User: The target is a bacterial NAD(P)H-dependent oxidoreductase: MYLIIASSLKSTSRSLILAEAAERSLKSLGREVELIKLRDYPLPFCDGETAYGDPRVSLLAEKIVAAEGILIASPIYNYSINSPLKNLIELTGRNWQEKVVGFLCAAGGASSYMAIMGIASSLMLDFRCLILPKFVYATGNHFEEDRITDEGVEQRITELARSLVRISTAMREYP

The starting design is a 63-residue minibinder: EPRLFKEFFDQTAAVLLDPEILAGASGEERERRFYVAELYREDLAAFLRDPEVIEEEARRRRR

Computed backbone of the complex, before any changes:
């Protein structure tokens, strides 16, 4: 089972469109995929004590632990992933241990292209996550209404999905 | 050549081959980690050749 986390809290979002395209790519590779939207999980802010006991935290932690690989689809705010995603990582902590992780980013413009480096560093340094280099970065001109119109973005999503499967399978099933 | 991206993602490959992890690993686990590191470096090489990545590193140098 592969896990896609769409971290936007908006009812419609470009990062969710990216998540849905990644879901289709993984399914076309014959993989079981679950797409979760953090909008559907109103998590408490991490307080370092009682927030960890929230049943929604436990539920998401179990999905993270069980995942063969994880894609994160996030809007980019202030040269970073959004705060709900950061909060999820704080709440679930070591459940990310050694996960293979890839990113899909939706941003307002090209200037935030490296925005994932902060959270990717945290996942790598704290949890030894293997961060896939083939991340996707899309801006408004790559979309028309509710769909991706740029062939380059579509191709990068497909290649990210292939990389996730190839690397995560090698981590689990050494030939 | 996009050196900032390369330096960052090279550190990810180095996590696979952490000497403390390898010292405690079976021979099969060591072989798995070296194989995965090889696959990872292939993906990284392809990423670093992407014109979008090359352009982003050039843009950052101009700032």
């Amino acid at each position: 089972m592969y896990l896609i986390i769409a971290s936007s809290l908006k009812s419609t979002s470009r990062s969710l469109i990216l998540a849905e395209a990644a879901e289709r790519s993984l399914k076309s590779l014959g993989r079981e995929v679950e797409l979760i939207k953090l909008r559907d999980y109103p998590l408490p802010f991490c307080d370092g004590e009682t927030a960890y006991g929230d049943p929604r935290v436990s539920l998401l932690a179990e999905k993270i632990v069980a995942a063969e690989g994880i894609l994160i689809a996030s809007p980019i705010y202030n040269y970073s992933i959004n705060s709900p995603l950061k909060n999820l990582i704080e709440l679930t902590g070591r459940n990310w241990q050694e996960k293979v992780v890839g990113f899909l980013c939706a941003a307002g413009g090209a200037s935030s292209y490296m925005a994932i480096m902060g959270i990717a560093s945290s996942l790598m340094l704290d949890f030894r996550c293997l961060i896939l280099p083939k991340f996707v970065y899309a801006t408004g001109n790559h979309f028309e209404e509710d769909r991706i119109t740029d062939e380059g973005v579509e191709q990068r999503i497909t290649e990210l999905a292939r990389s996730l499967v190839r690397i995560s399978t090698a981590m689990r099933e050494y030939p | 050549e996009p050196r900032l991206f390369k330096e960052f993602f090279d550190q990810t490959a180095a996590v696979l081959l952490d000497p403390e992890i390898l010292a405690g690993a079976s021979g099969e686990e060591r072989e798995r980690r070296f194989y995965v590191a090889e696959l990872y470096r292939e993906d990284l090489a392809a990423f670093l050749r992407d014109p979008e990545v090359i352009e982003e590193e050039a843009r950052r140098r101009r700032r």

How does it sit on the target?

Reply: Binder helix 1 lies on a largely hydrophobic patch that includes target M117, M124, L130 and P133. Helix 3 reaches from that patch to target R166, M171 and Y174, while helix 4 rests against target Y113 and M114. These structures and every effect on binding are computed, not measured.

User: The first round is E56N, in helix 4, where the glutamate rests against target Y113. How does it alter recognition of the target?

Reply: Predicted recognition improves, and this variant becomes the current lead. N56 still touches Y113, although binder R60 loses its hydrogen bond to target Y79. A neutral amide may suit this spot better than a negative charge.

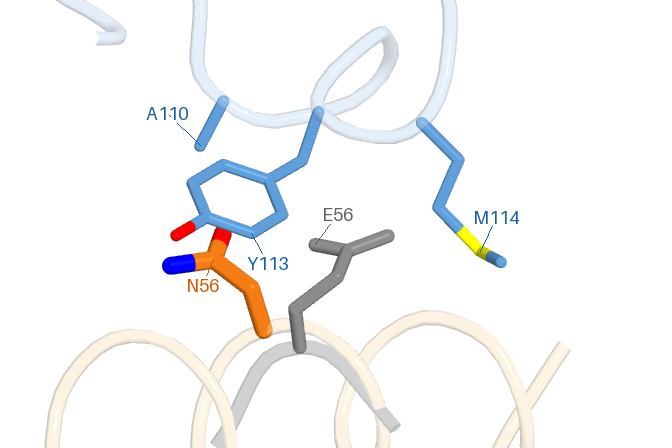
E56N near target A110, Y113 and M114, with the old side chain gray, the new one orange and target residues blue. The close-ups each come from a single predicted structure, whose polar contacts are dashed; only those that persist from model to model count as bonds in the text.

User: In helix 3, R32 touches target M171 and hydrogen-bonds to its backbone. Is the R32F variant a weaker or stronger partner?

Reply: Much weaker, by prediction, so R32 stays. The ring contacts target A170, M171, E173 and Y174 but cannot donate that hydrogen bond, a likely cost. The salt bridge from binder R33 to target E98 also disappears.

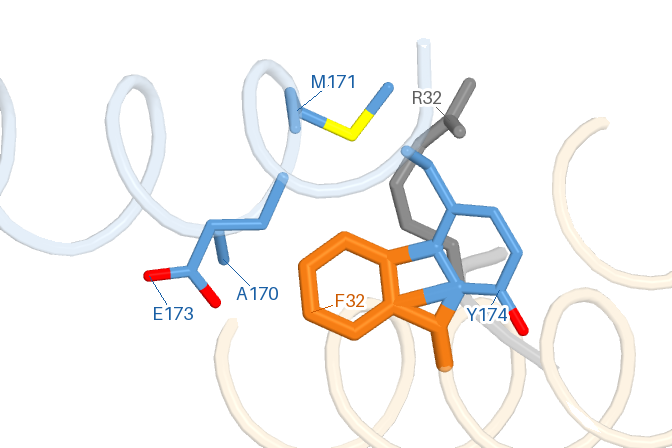
R32F beside target A170, M171, E173 and Y174.

User: F5, in helix 1, lies against target Y113, M114 and F135. Is the effect of F5V on affinity positive, negative or null?

Reply: About null in the model, and the current lead stands. Valine only grazes Y113 and M114, but binder L4, F8 and F9 gain contacts, which may compensate.

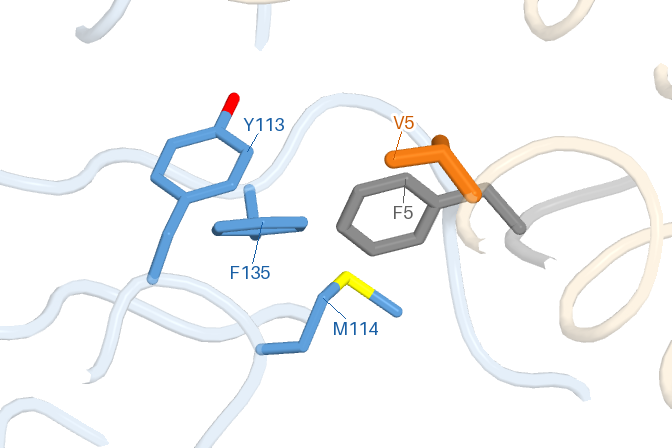
F5V with target Y113, M114 and F135.

User: R60, in helix 4, leans on target M114. What does R60Y do to recognition?

Reply: It is predicted to improve, so Y60 joins N56 in the current lead. Tyrosine touches target Y79 as well as M114, and its ring probably fits these aromatic and nonpolar neighbours better than a flexible, charged chain.

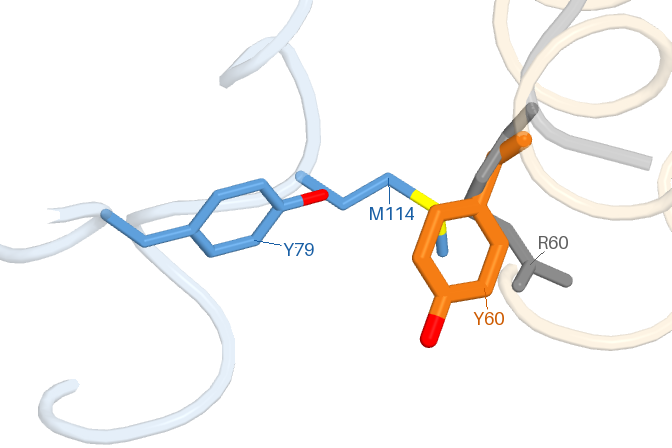
R60Y next to target Y79 and M114.

User: Y40, in helix 3, contacts target L130, I131, P133 and I167 and hydrogen-bonds to the I131 backbone. Does Y40V make a weaker or stronger partner?

Reply: A far weaker one, the prediction suggests, and it is dropped. Valine still reaches L130, P133 and I167 but loses I131 and the hydrogen bond. The site seems to need tyrosine's reach, its hydroxyl or both.

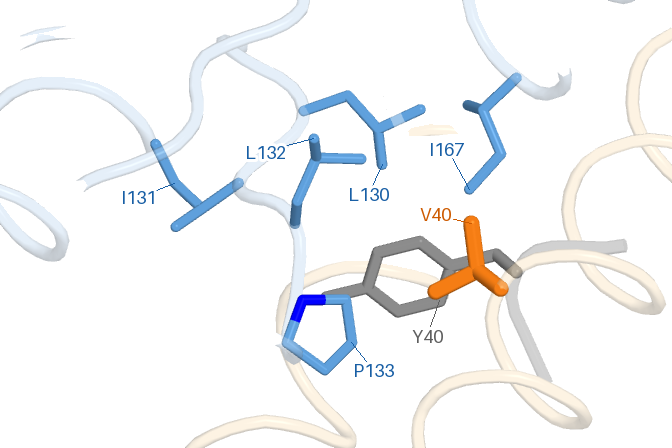
Y40V among target L130, I131, P133 and I167.

User: Binder N56 sits against target Y113. Is N56D positive, negative or null for affinity?

Reply: Strongly negative, as computed, so N56 remains. Aspartate still touches Y113, but binder E52 loses its hydrogen bond there and its packing with target Y113 and R156. Both acids trail asparagine at position 56, which points to charge, perhaps repulsion from nearby E52.

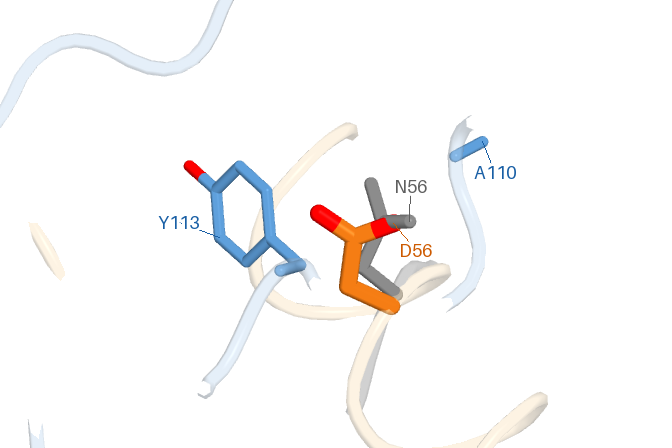
N56D near target A110 and Y113.

User: Binder R32 now touches target M171 and Y174, keeping its hydrogen bond to the M171 backbone. How does R32Y change recognition?

Reply: Modelled recognition worsens, and arginine is kept. Tyrosine lies against target E173, Y174 and P175 and lets go of M171. Both aromatic replacements lose the backbone bond, and ring packing apparently does not repay it.

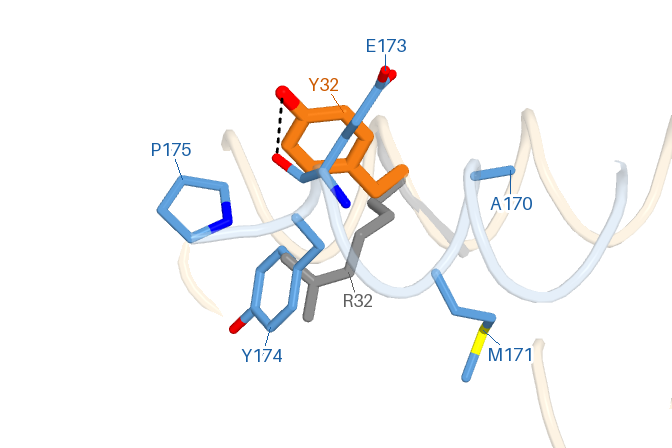
R32Y beside target M171, E173, Y174 and P175.

User: F8, in helix 1, covers target M117, A120 and S121. Is the F8N variant weaker or stronger?

Reply: Weaker, it appears from the model, so F8 stays. Asparagine touches M117 and hydrogen-bonds to its backbone and to S121, but leaves A120. Those bonds probably cannot offset stripping water from an amide and giving up a broad hydrophobic ring.

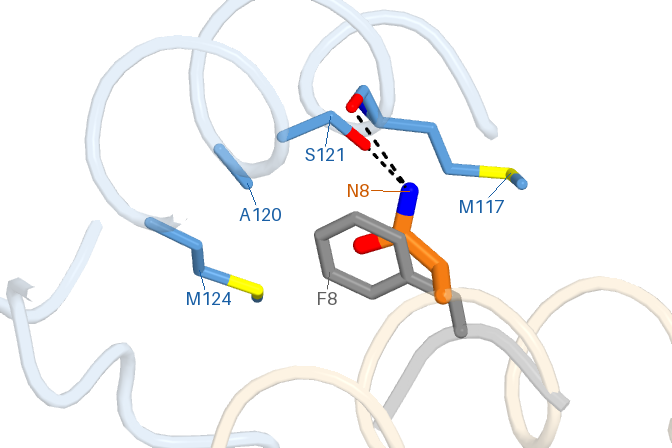
F8N with target M117, A120, S121 and M124.

User: Its neighbour F9 rests on target I131 and P133. Is the effect of F9Y positive, negative or null?

Reply: Essentially null for predicted affinity, and the current lead keeps F9. Tyrosine retains both contacts and adds a hydrogen bond to the P133 backbone, which may only repay the hydroxyl's lost bonds to water.

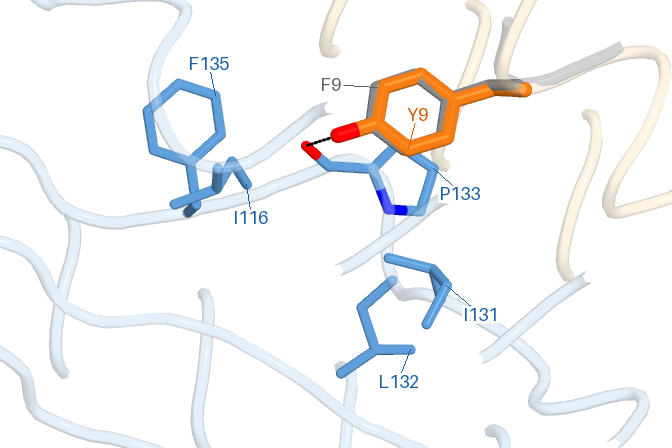
F9Y near target I131, L132, P133 and F135.

User: T12, also in helix 1, touches target L130. How does T12V affect recognition?

Reply: Recognition is predicted to improve, and V12 enters the current lead alongside N56 and Y60. It contacts target M124, L130 and I131, and binder F8 now reaches I131 too. Swapping a hydroxyl for a methyl likely matches this greasy patch while adding little bulk.

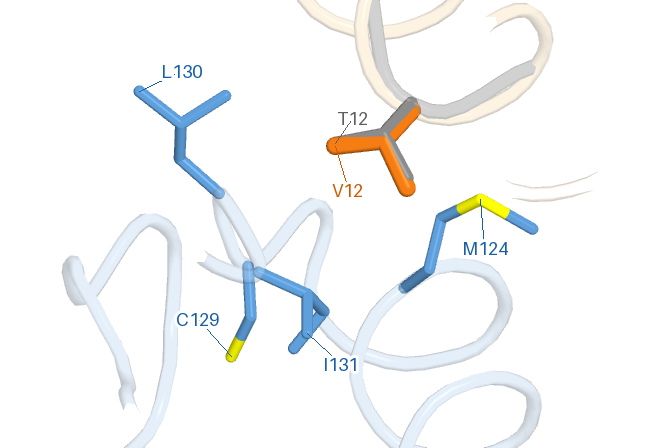
T12V among target M124, L130 and I131.

User: E52, in helix 4, lies against target Y113 and R156, with a hydrogen bond to the first and a salt bridge to the second. Is E52T a weaker or stronger partner?

Reply: Apparently neither, by prediction, so E52 stays. Threonine keeps only the packing against Y113. The polar links seem to add little net benefit, so the disturbance of E52 is unlikely to explain the N56D result by itself.

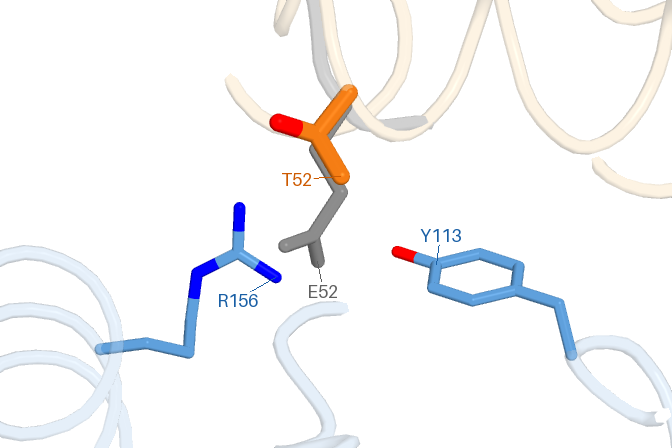
E52T next to target Y113 and R156.

User: Binder F8 now spans target M117, A120, S121, M124 and I131. Is F8W positive, negative or null for affinity?

Reply: Negative in the prediction, and the mutation is set aside. Tryptophan keeps most contacts and hydrogen-bonds to S121, but loses M124, while binder F9 loses target I131. The larger ring may disturb a snug fit.

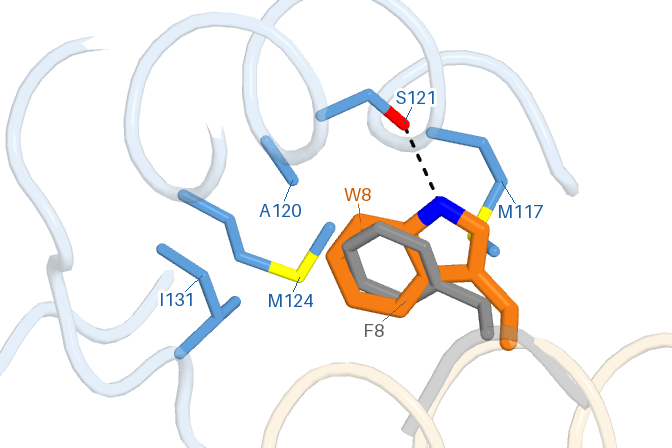
F8W with target M117, A120, S121, M124 and I131.

User: V36, in helix 3, nestles against target A170 and M171. How does V36M alter recognition?

Reply: Computed recognition worsens, so valine remains. Methionine touches the same residues, and the binder even gains contacts elsewhere, so the contacts do not explain this result.

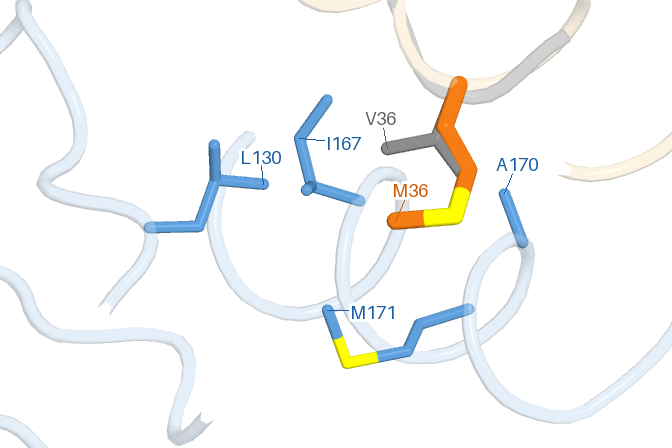
V36M beside target L130, I167, A170 and M171.

User: This round repeats Y40V with V12 in place. Y40 touches target L130, I131 and P133 and bonds to the I131 backbone. Weaker or stronger?

Reply: Again predicted to be far weaker, leaving the current lead intact. Valine keeps L130 and P133 but loses I131 and the hydrogen bond. Binder F8 and V12 lose target I131 too, suggesting that Y40 also helps seat helix 1.

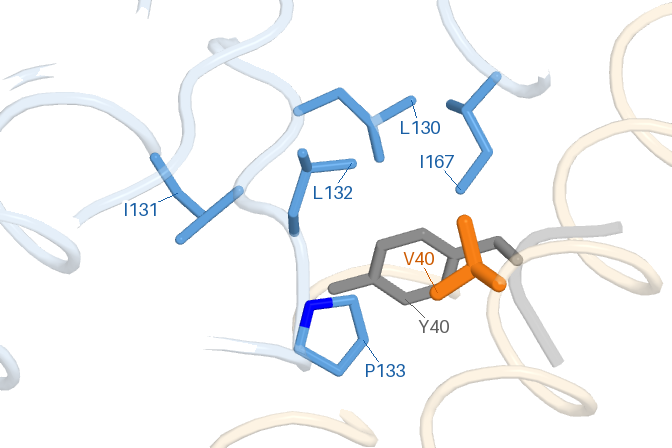
Y40V near target L130, I131, P133 and I167.

User: Q11, in helix 1, lies against target M124. Is the effect of Q11R positive, negative or null?

Reply: Close to null for modelled affinity, so Q11 stays. Arginine also touches M124, probably because either side chain can offer its methylene groups, whatever its tip.

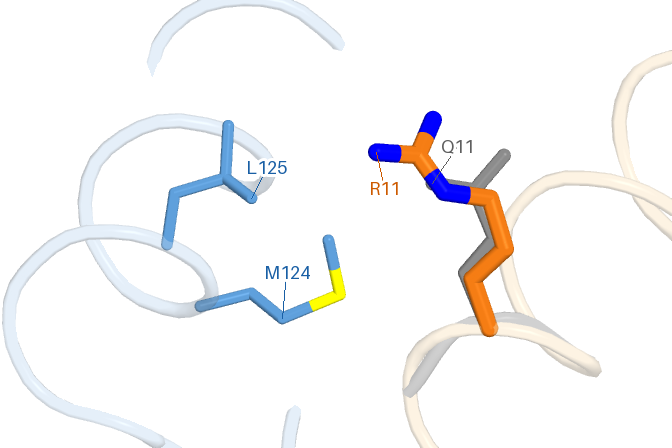
Q11R next to target M124 and L125.

User: Binder F9 still rests on target I131 and P133. What does F9V do to recognition?

Reply: Predicted recognition worsens sharply, and F9 is retained. Valine makes no consistent contact with the target, and binder F5, F8 and V12 also lose some packing. Since tyrosine is tolerated, the position likely needs the reach of a ring.

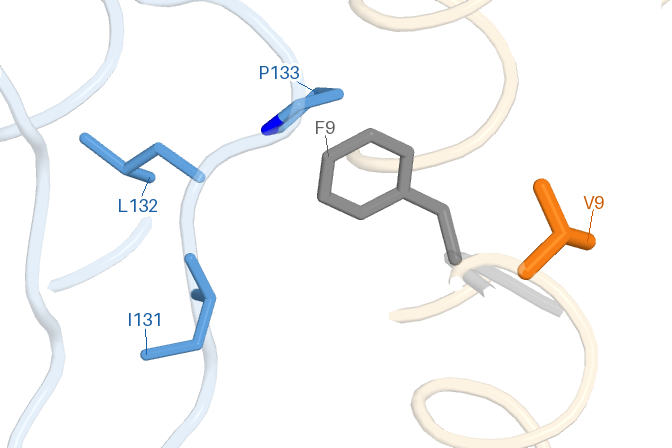
F9V with target I131, L132 and P133.

User: Which design comes out best overall?

Reply: The one carrying E56N, R60Y and T12V. It has a confidently modelled interface and is predicted to bind far better than the start: EPRLFKEFFDQVAAVLLDPEILAGASGEERERRFYVAELYREDLAAFLRDPEVIENEARYRRR

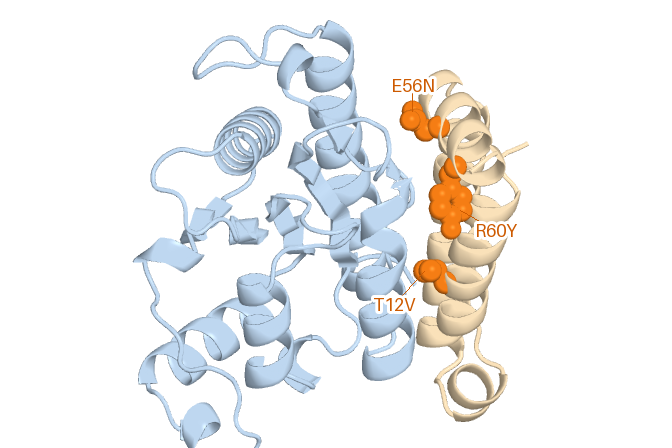
The final complex, with the target pale blue, the binder pale orange and side chains that differ from the start as orange spheres.

User: What does this target want from a binder?

Reply: The predictions favor hydrophobic packing from target M117 to P133. On the binder, that means tyrosine at 40, bonded to the target I131 backbone, phenylalanine at 8, phenylalanine or tyrosine at 9, and valine at 12. Near target M171, they favor valine at 36 and arginine at 32, with its hydrogen bond to the target backbone. In helix 4, they favor neutral asparagine at 56 and tyrosine at 60.

Binder positions 5, 11 and 52 tolerate the one replacement tried at each. The predictions argue against shrinking 9 or 40, acids at 56, aromatics at 32, methionine at 36, and asparagine or tryptophan at 8, even though those last two add hydrogen bonds.